Researcher: The target is a gamma-glutamylcyclotransferase AIG2-like domain-containing protein from an Acidimicrobiaceae bacterium: MEALAVYGTLAPGEKNHWVLSRIGGEWCTGTVRGYTFEITWGAAEGYEGFVADESGGLVQVAVLRSSQLANRWREIDDFEGAGYERRSVDVTLGSGAVVAAQIYVALTDS

The starting antibody Fv, numbered sequentially along each chain, is: VH: QVQLVQSGAEVKKPGSSVKVSCKASGGSLRKYYTSWVRQAPGQGLEWMGGIILSLEATNYAQKFQGRVTITADESSAYMELSSLRSEDTAVYYCATIPVNSPHYYFEYWGQGTLVTVSS VL: DIQMTQSPSTLSASVGDRVTITCRASQNIGIHLAWYQQKPGKAPNLLIYKARNLYTGVPSRFSGSGSGTEFTLTISSLQPDDLATYYCQQDKWLITFGQGTKVEVK

Structure prediction before any mutation:
């Protein structure tokens, strides 16, 4: 079982949620330590970035838990593009459970 | 650089369906968002929907939901419009942009396919 | 849905004139706007993306500005090759185009 944490346009009800429409699984909510910011330069200008930071506040995320993610990471990486890099983080779910999830962090120098 | 070549003009009767093809050369459509945009005679551009082939994901304009089906393979994209009416007479364009970030501005356009719906 | 309204619908200008076309969005679209040029009988060509970025190969006399709800395409010195219809397009939520602005030469 793999997990994807999203803080931007891929979340349910957001602009690009339709992109994940063929990946079956369960959506829930959680928090991750760090912060978001508006990207003001480069290819991802106009979108949010995320930086993981254990001393940071709590960022709300939507979490997709799905066995199908294992076969889709390349395609999701391609969609997010060169402005983002996928990394593992610990997400605290609404239940209090902590799960490892992949999250896209912004590359600030590109 | 991808080049898009569309199928030829069609004349259709009301109530029928049309399927327009859009062939990519110089590359695969796998890493592209491919959309269909139409233009009625003397009128503006109207987005219909699109597909990201690699994720098998489609989105549609609400106006066309239920009448349009967009599909693709690595070499070609297809748009099928059903229950045709005279107001569907238009030039139909395919247009693409690489998926890199979800900015949907279209770099490459096909030459257009005239579909005439006449009774 | 996000409605895009262009003004003017038609304009006549002389070669060398500065031409300004406005596009207004019905809600805040940030910088999620593109401009296209379309000549009669041809597919549209991308001019500007992300409100202000000039697409590769587009002459520097074209520029875009604005954010939020109001956007401008400017041609600093109109050339005969610029006779066309111009469209704005948003991609903040789905995709919609403005109704077009036809540029004619006097």
């Amino acid at each position: 079982m793999e997990a994807l944490a999203v803080y931007g346009t891929l979340a349910p009800g957001e602009k690009n949620h339709w992109v994940l429409s063929r990946i079956g699984g369960e959506w829930c909510t959680g928090t991750v330590r760090g912060y978001t910011f508006e990207i003001t330069w480069g290819a991802a200008e106009g979108y949010e970035g995320f930086v993981a930071d254990e001393s940071g506040g709590l960022v709300q995320v939507a979490v997709l838990r799905s066995s199908q993610l294992a076969n889709r990471w390349r395609e999701i990486d391609d969609f997010e593009g060169a402005g983002y890099e996928r990394r593992s983080v610990d997400v605290t779910l609404g239940s209090g459970a902590v799960v490892a999830a992949q999250i896209y962090v912004a590359l600030t120098d590109s | 650089q991808v080049q898009l070549v569309q199928s030829g003009a069609e004349v259709k009767k009301p109530g029928s369906s049309v399927k327009v093809s859009c062939k990519a050369s110089g590359g695969s459509l796998r890493k592209y968002y491919t959309s269909w945009v139409r233009q009625a005679p003397g009128q503006g551009l109207e987005w219909m929907g699109g597909i990201i082939l690699s994720l098998e994901a489609t989105n549609y304009a609400q106006k066309f939901q239920g009448r349009v089906t967009i599909t693709a393979d690595e070499s070609s994209a297809y748009m099928e419009l059903s229950s045709l009416r005279s107001e569907d007479t238009a030039v139909y364009y395919c247009a693409t942009i690489p998926v890199n970030s979800p900015h949907y501005y279209f770099e490459y356009w096909g030459q257009g396919t005239l579909v005439t719906v006449s009774s | 849905d996000i409605q895009m309204t262009q003004s003017p619908s038609t304009l006549s200008a002389s070669v060398g004139d500065r031409v300004t076309i406005t596009c207004r969005a019905s809600q805040n679209i940030g910088i999620h706007l593109a401009w296209y040029q379309q000549k009669p009988g041809k597919a549209p060509n991308l001019l500007i993306y992300k409100a202000r970025n000039l697409y590769t190969g587009v002459p520097s006399r074209f520029s875009g500005s604005g954010s939020g709800t109001e956007f401008t395409l400017t041609i600093s010195s109109l050339q005969p090759d610029d006779l066309a219809t111009y469209y704005c397009q948003q991609d903040k939520w789905l995709i919609t185009f403005g109704q077009g602005t036809k540029v004619e030469v006097k």

Modeller: Every structure and effect here comes from computational prediction, not measurement.

Researcher: Heavy Ile52, in CDR-H2, rests against target Trp18, Val19 and Phe79. What does Ile52 to Met do?

Modeller: It is predicted to strengthen binding and is carried forward. Met keeps the same partners, and its flexible, unbranched chain may fit this hydrophobic patch better.

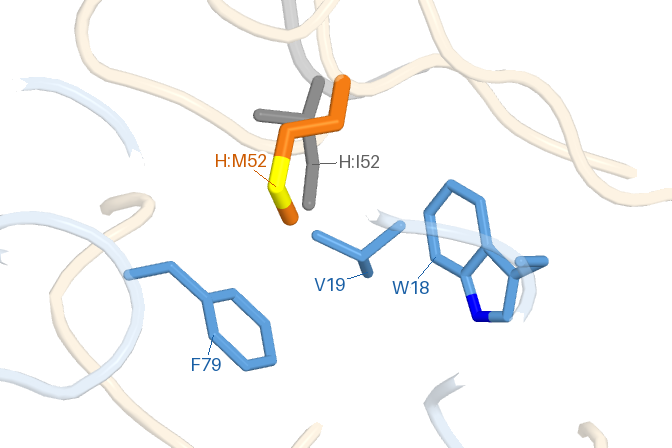
Heavy Ile52 to Met, with the old side chain gray, the new one orange, and target Trp18, Val19 and Phe79 blue. Here and below, any dashes link polar atoms that lie close in one sampled model; the text follows the consensus of the predictions, so the two can differ.

Researcher: What about heavy Leu55 to Thr, heavy Tyr104 to Phe and light Asp91 to Pro? Leu55 contacts target Glu75, Tyr104 hydrogen-bonds to target Asn16, and Asp91 pairs with target Lys15.

Modeller: The calculation strongly disfavors this design and finds no reliable pose. Losing the hydroxyl, the charge or the leucine's bulk could each contribute.

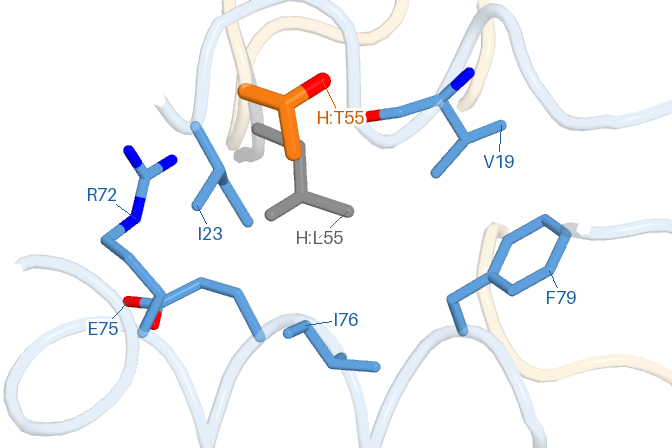
Heavy Leu55 to Thr, overlaid on the earlier pose near target Val19, Glu75 and Phe79.

Researcher: And heavy Thr58 to Val, Asn59 to Trp and Asn100 to Gln? Thr58 grazes target Trp18, Asn59 lies against it, and Asn100 skims target Asp78, Phe79 and Gly81.

Modeller: Predicted binding weakens sharply. The antibody cannot be placed with confidence, so contacts offer no explanation.

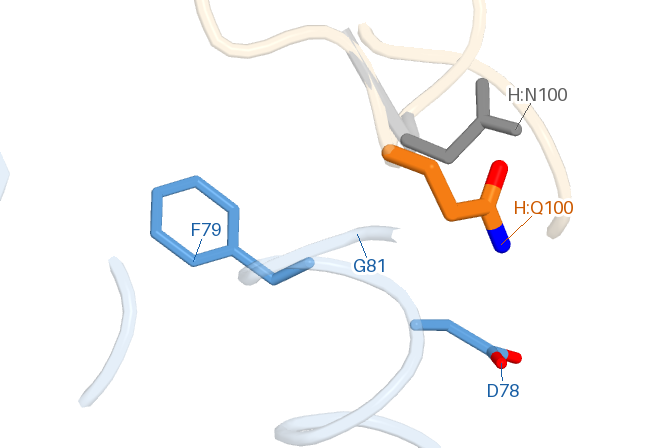
Heavy Asn100 to Gln, overlaid on the earlier pose near target Asp78, Phe79 and Gly81.

Researcher: Heavy Ser54 lightly touches target Arg72 and Glu75. How does Ser54 to Thr fare?

Modeller: It is inferior by the score. Its backbone hydrogen-bonds to target Arg72, but heavy Glu56 and His103 lose hydrogen bonds elsewhere. Branching beside the backbone may disturb the loop.

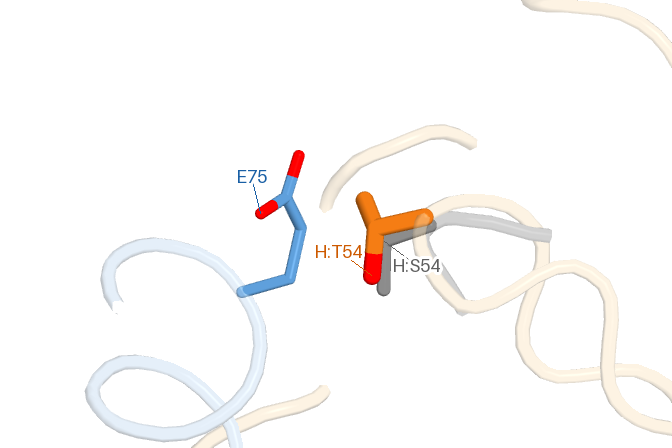
Heavy Ser54 to Thr beside target Glu75.

Researcher: Consider heavy Arg30 to Gly, heavy Asn100 to Tyr and light Arg52 to Met. Arg30 grazes target Glu75, Asn100 skims the target around Phe79, and Arg52 forms a salt bridge with target Glu45.

Modeller: These are predicted to diminish binding greatly. Gly and Met make no lasting contact, while Tyr stays peripheral. Removing positive charges near target glutamates may hurt, though Tyr could also be responsible.

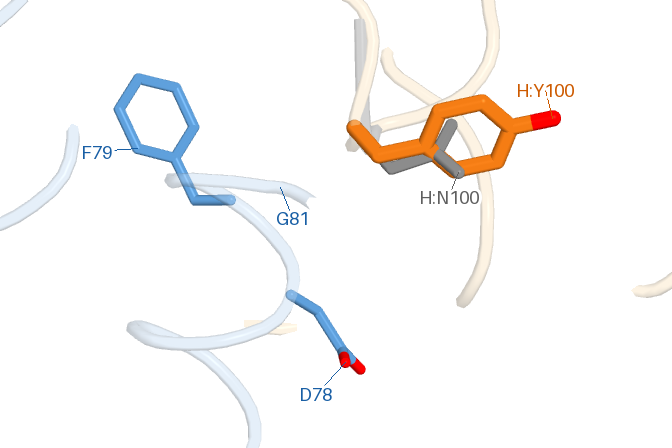
Heavy Asn100 to Tyr near target Asp78, Phe79 and Gly81.

Researcher: Heavy Leu55 sits against target Glu75. What about Leu55 to Arg alone?

Modeller: It is far inferior by the score, with no dependable pose. Despite that glutamate, the surroundings include target Val19, Ile23, Ile76 and Phe79, which probably suit a charged group poorly.

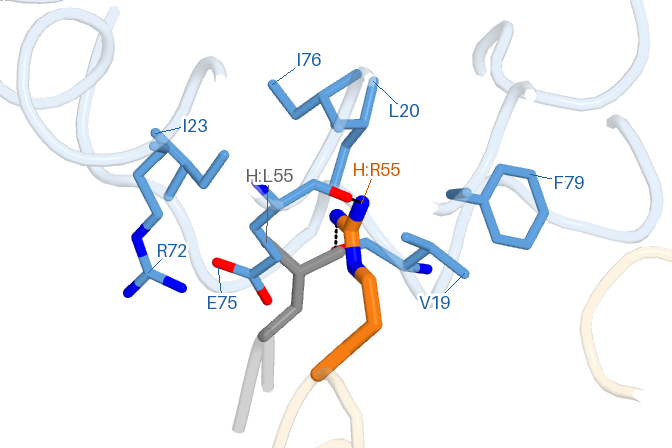
Heavy Leu55 to Arg among target Val19, Ile23, Arg72, Glu75, Ile76 and Phe79.

Researcher: Take heavy Ser101 to Asn, heavy Pro102 to Lys and light Lys92 to His. Ser101 has no consistent partner, Pro102 contacts target Tyr47, and Lys92 brushes target Lys15.

Modeller: The calculation favors this, making it the best design so far. Lys102 keeps the backbone hydrogen bond to target Tyr47, reaches target Tyr84 and forms a salt bridge with target Glu80. That plausibly drives the gain, since the other new residues make only glancing contact, but it is not isolated.

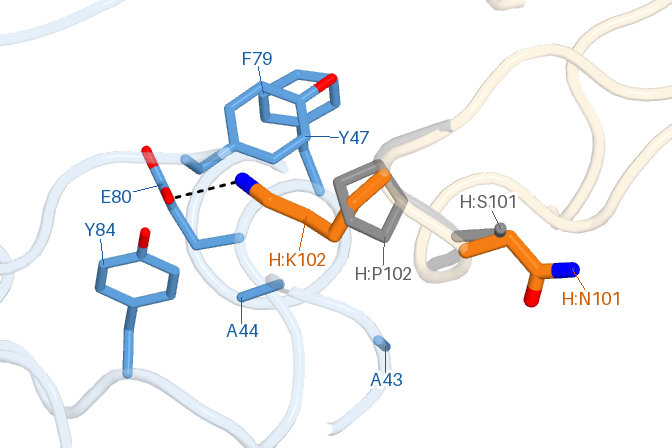
Heavy Pro102 to Lys and Ser101 to Asn near target Ala43, Tyr47, Glu80 and Tyr84.

Researcher: What of heavy Asn59 to Tyr, heavy Asn100 to Gln and light Asp91 to Gly? Asn59 contacts target Trp18, Asn100 remains peripheral, and Asp91 pairs with target Lys15.

Modeller: They are predicted to weaken binding severely. Tyr and Gln keep similar contacts, but Gly loses the salt bridge and backbone hydrogen bond to target Lys15, a likely cost.

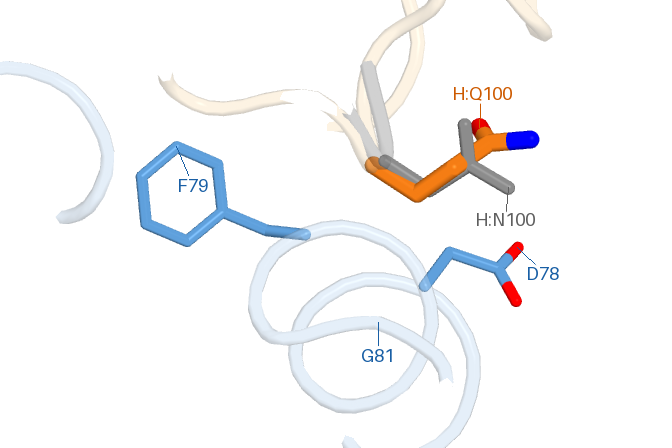
Heavy Asn100 to Gln beside target Asp78, Phe79 and Gly81.

Researcher: Light Arg52, in CDR-L2, pairs with target Glu45. Does Arg52 to Lys matter?

Modeller: Predicted binding is essentially unchanged, so Arg stays. Lys preserves the salt bridge, suggesting either positive side chain can serve.

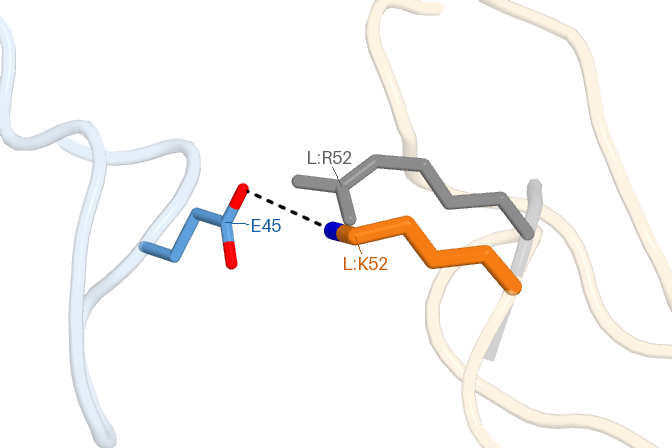
Light Arg52 to Lys beside target Glu45.

Researcher: How about heavy Ser54 to Lys, heavy Asn100 to Tyr and light Ile31 to His? Ser54 now contacts target Glu75, Asn100 skims target Phe79, and Ile31 covers target Glu45 and Gly46.

Modeller: This design is heavily disfavored by the calculation. Lys gains a salt bridge with target Asp78, but His loses hold of the target and Tyr adds nothing. Lost packing or a larger residue at heavy 100 may outweigh the new charge pair.

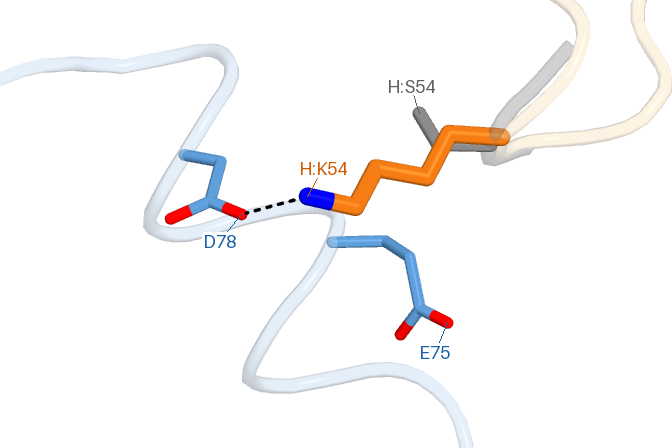
Heavy Ser54 to Lys near target Glu75 and Asp78.

Researcher: Next come heavy His103 to Tyr, heavy Tyr104 to Trp and light His92 to Lys. His103 hydrogen-bonds to the target backbone at Ala43 and Glu45, Tyr104 engages target Asn16 and Trp18, and His92 brushes target Lys15.

Modeller: The score is about level, and they are not kept. Tyr103 retains the bond to target Glu45, while Trp104 trades its former partners for target Phe79. New packing may offset lost hydrogen bonds.

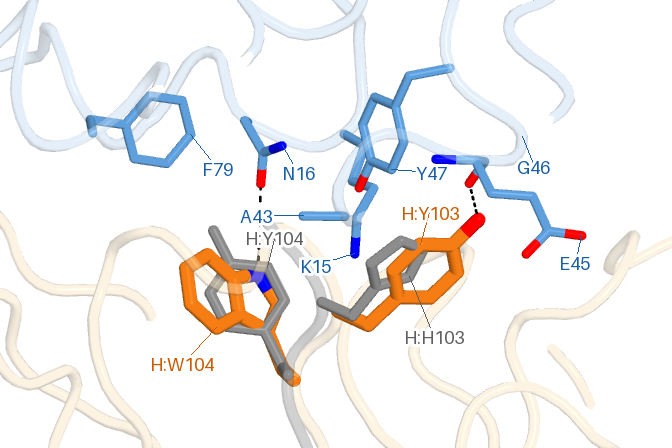
Heavy His103 to Tyr and Tyr104 to Trp near target Asn16, Glu45, Tyr47 and Phe79.

Researcher: And heavy Lys31 to Tyr, heavy Ser54 to Ala and light Asn53 to Ser? Lys31 grazes target Asp78, Ser54 contacts target Glu75, and Asn53 grazes target Glu45.

Modeller: The calculation is indifferent, so none is adopted. Tyr31 and Ser53 lose only marginal contacts. Ala still meets target Glu75, suggesting the serine hydroxyl is dispensable.

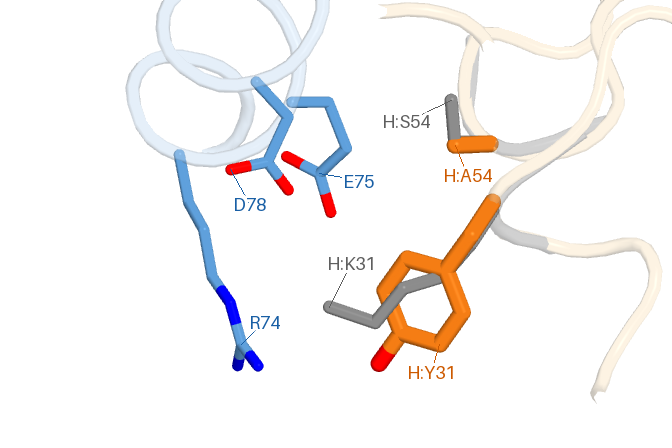
Heavy Ser54 to Ala and Lys31 to Tyr near target Arg74, Glu75 and Asp78.

Researcher: What about heavy Ser54 to Gln, heavy Asn101 to Gln and light Arg52 to Lys? The old residues touch target Glu75, Ala43 and Glu45, respectively.

Modeller: Predicted binding holds steady, and the best design so far stands. Gln54 hydrogen-bonds to target Asp78, but Lys52 now misses target Glu45. These effects may cancel.

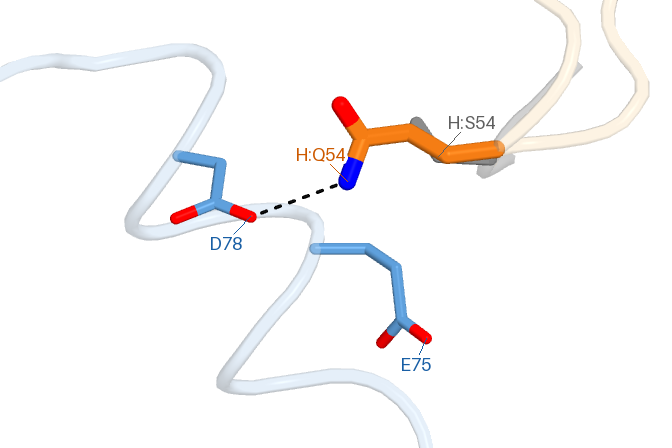
Heavy Ser54 to Gln near target Glu75 and Asp78.

Researcher: Heavy Glu56 forms a salt bridge with target Arg72. What follows from Glu56 to Asp?

Modeller: It is neither superior nor inferior by the score, so Glu remains. The shorter acid pairs with target Arg22 instead, apparently an even exchange.

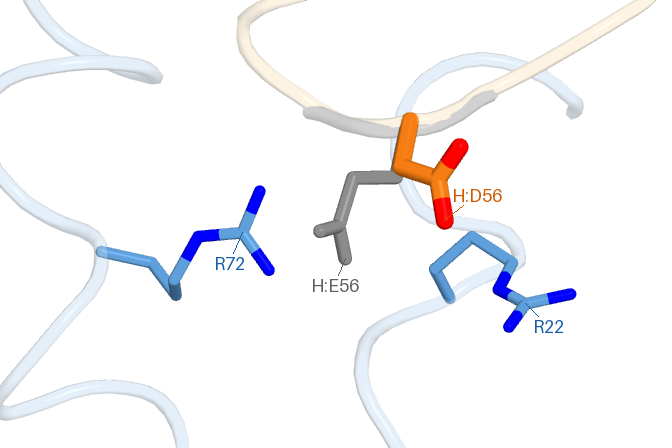
Heavy Glu56 to Asp near target Arg22 and Arg72.

Researcher: Consider heavy Thr58 to Val, heavy Tyr104 to Trp and light Ile31 to Thr. Thr58 grazes target Trp18, Tyr104 engages target Asn16 and Trp18, and Ile31 covers target Glu45 and Gly46.

Modeller: The combination is predicted to diminish binding. Trp again shifts to target Phe79, and Thr31 loses contact. Since Trp was tolerated in another combination, losing the isoleucine's packing is a plausible cause.

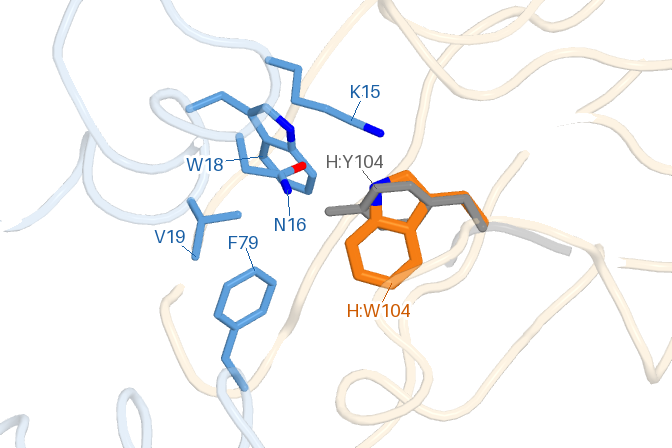
Heavy Tyr104 to Trp near target Asn16, Trp18 and Phe79.

Researcher: How does heavy Leu55 to Tyr fare, replacing the leucine against target Glu75?

Modeller: The calculation disfavors it by a wide margin. Tyr reaches target Val19 and hydrogen-bonds to the target backbone at Glu75 and Phe79, but heavy Glu56 loses target Arg72 and heavy Tyr104 loses target Trp18. The ring probably displaces its surroundings.

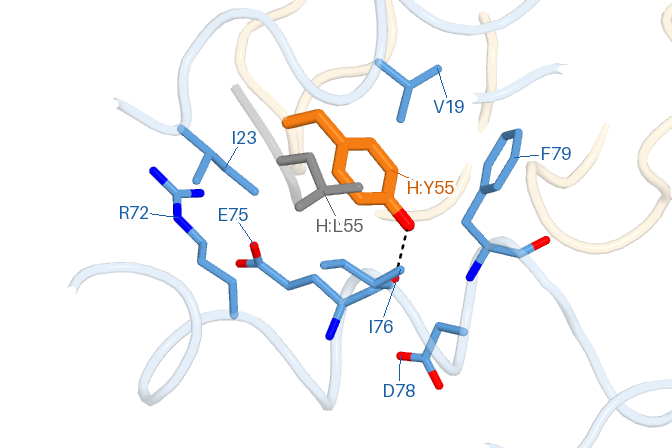
Heavy Leu55 to Tyr among target Val19, Arg72, Glu75 and Phe79.

Researcher: What of heavy Ser54 to Asn, heavy Asn59 to Ile and light Asn53 to Lys? The old residues touch target Glu75, Trp18 and, faintly, Glu45.

Modeller: Predicted binding hardly moves, and these are left behind. The heavy positions keep their partners. Lys53 adds a salt bridge with target Glu45, perhaps redundant beside light Lys50 and Arg52.

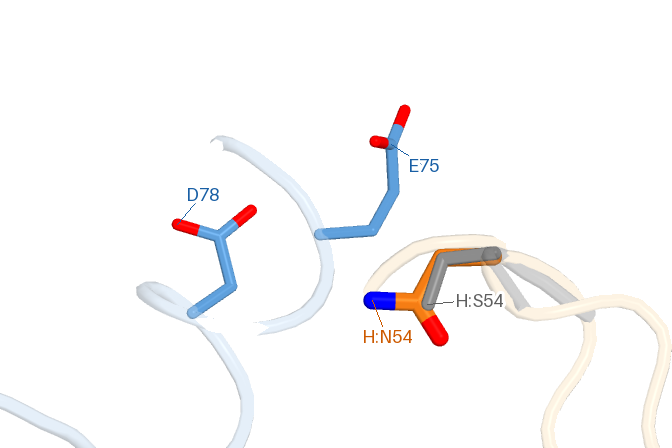
Heavy Ser54 to Asn near target Glu75 and Asp78.

Researcher: And heavy Ser54 to Met, light Lys50 to Ile and light Asp91 to Glu? Ser54 contacts target Glu75, Lys50 bonds to target Gly42 and Glu45, and Asp91 pairs with target Lys15.

Modeller: This design is predicted to boost binding and is kept. Met extends across target Glu75, Asp78 and Phe79, Glu91 preserves the bonds to target Lys15, and Ile50 gives up the lysine's polar contacts. Broader packing by Met may explain the gain, though no single substitution can be credited.

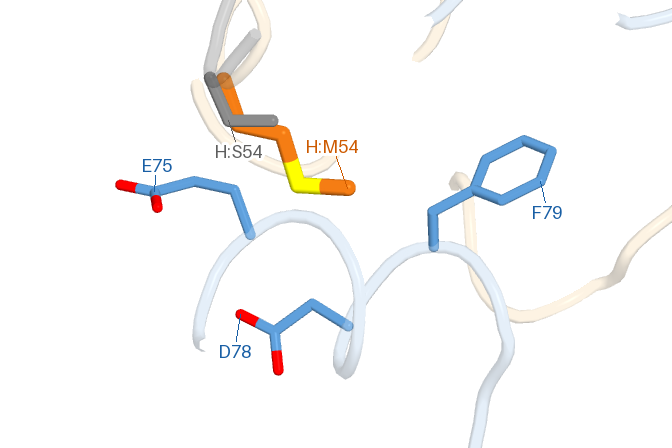
Heavy Ser54 to Met beside target Glu75, Asp78 and Phe79.

Researcher: Which design is best overall?

Modeller: That last one, far superior to the start by the score, with a confidently predicted interface. It carries heavy Met52, Met54, Asn101 and Lys102, and light Ile50, Glu91 and His92: VH: QVQLVQSGAEVKKPGSSVKVSCKASGGSLRKYYTSWVRQAPGQGLEWMGGIMLMLEATNYAQKFQGRVTITADESSAYMELSSLRSEDTAVYYCATIPVNNKHYYFEYWGQGTLVTVSS VL: DIQMTQSPSTLSASVGDRVTITCRASQNIGIHLAWYQQKPGKAPNLLIYIARNLYTGVPSRFSGSGSGTEFTLTISSLQPDDLATYYCQQEHWLITFGQGTKVEVK

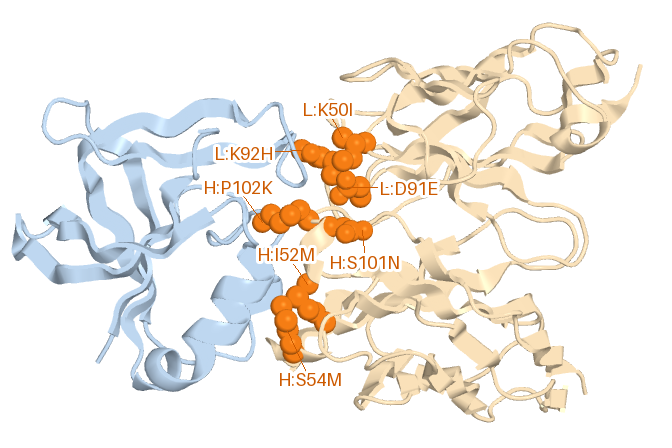
The final complex, with the target pale blue, the binder pale orange and substituted side chains as orange spheres.

Researcher: What does this target want from a binder?

Modeller: The predictions favor flexible hydrophobic side chains against its helices: Met at heavy 52 on target Trp18, Val19 and Phe79, and probably Met at heavy 54, with Leu retained at heavy 55. Around these they favor complementary charges: Lys at heavy 102 for target Glu80, an acid at heavy 56 for target Arg22 or Arg72, an acid at light 91 for target Lys15, and a positive residue at light 52 for target Glu45. Rings at heavy 103 and 104 and Ile at light 31 pack against the target around Tyr47, Trp18 and Gly46, respectively.

They argue against Arg or Tyr at heavy 55 and Thr at heavy 54. Enlarging heavy Asn100, removing the acid at light 91 and replacing light Ile31 also look unfavorable, though those substitutions appear only in combinations.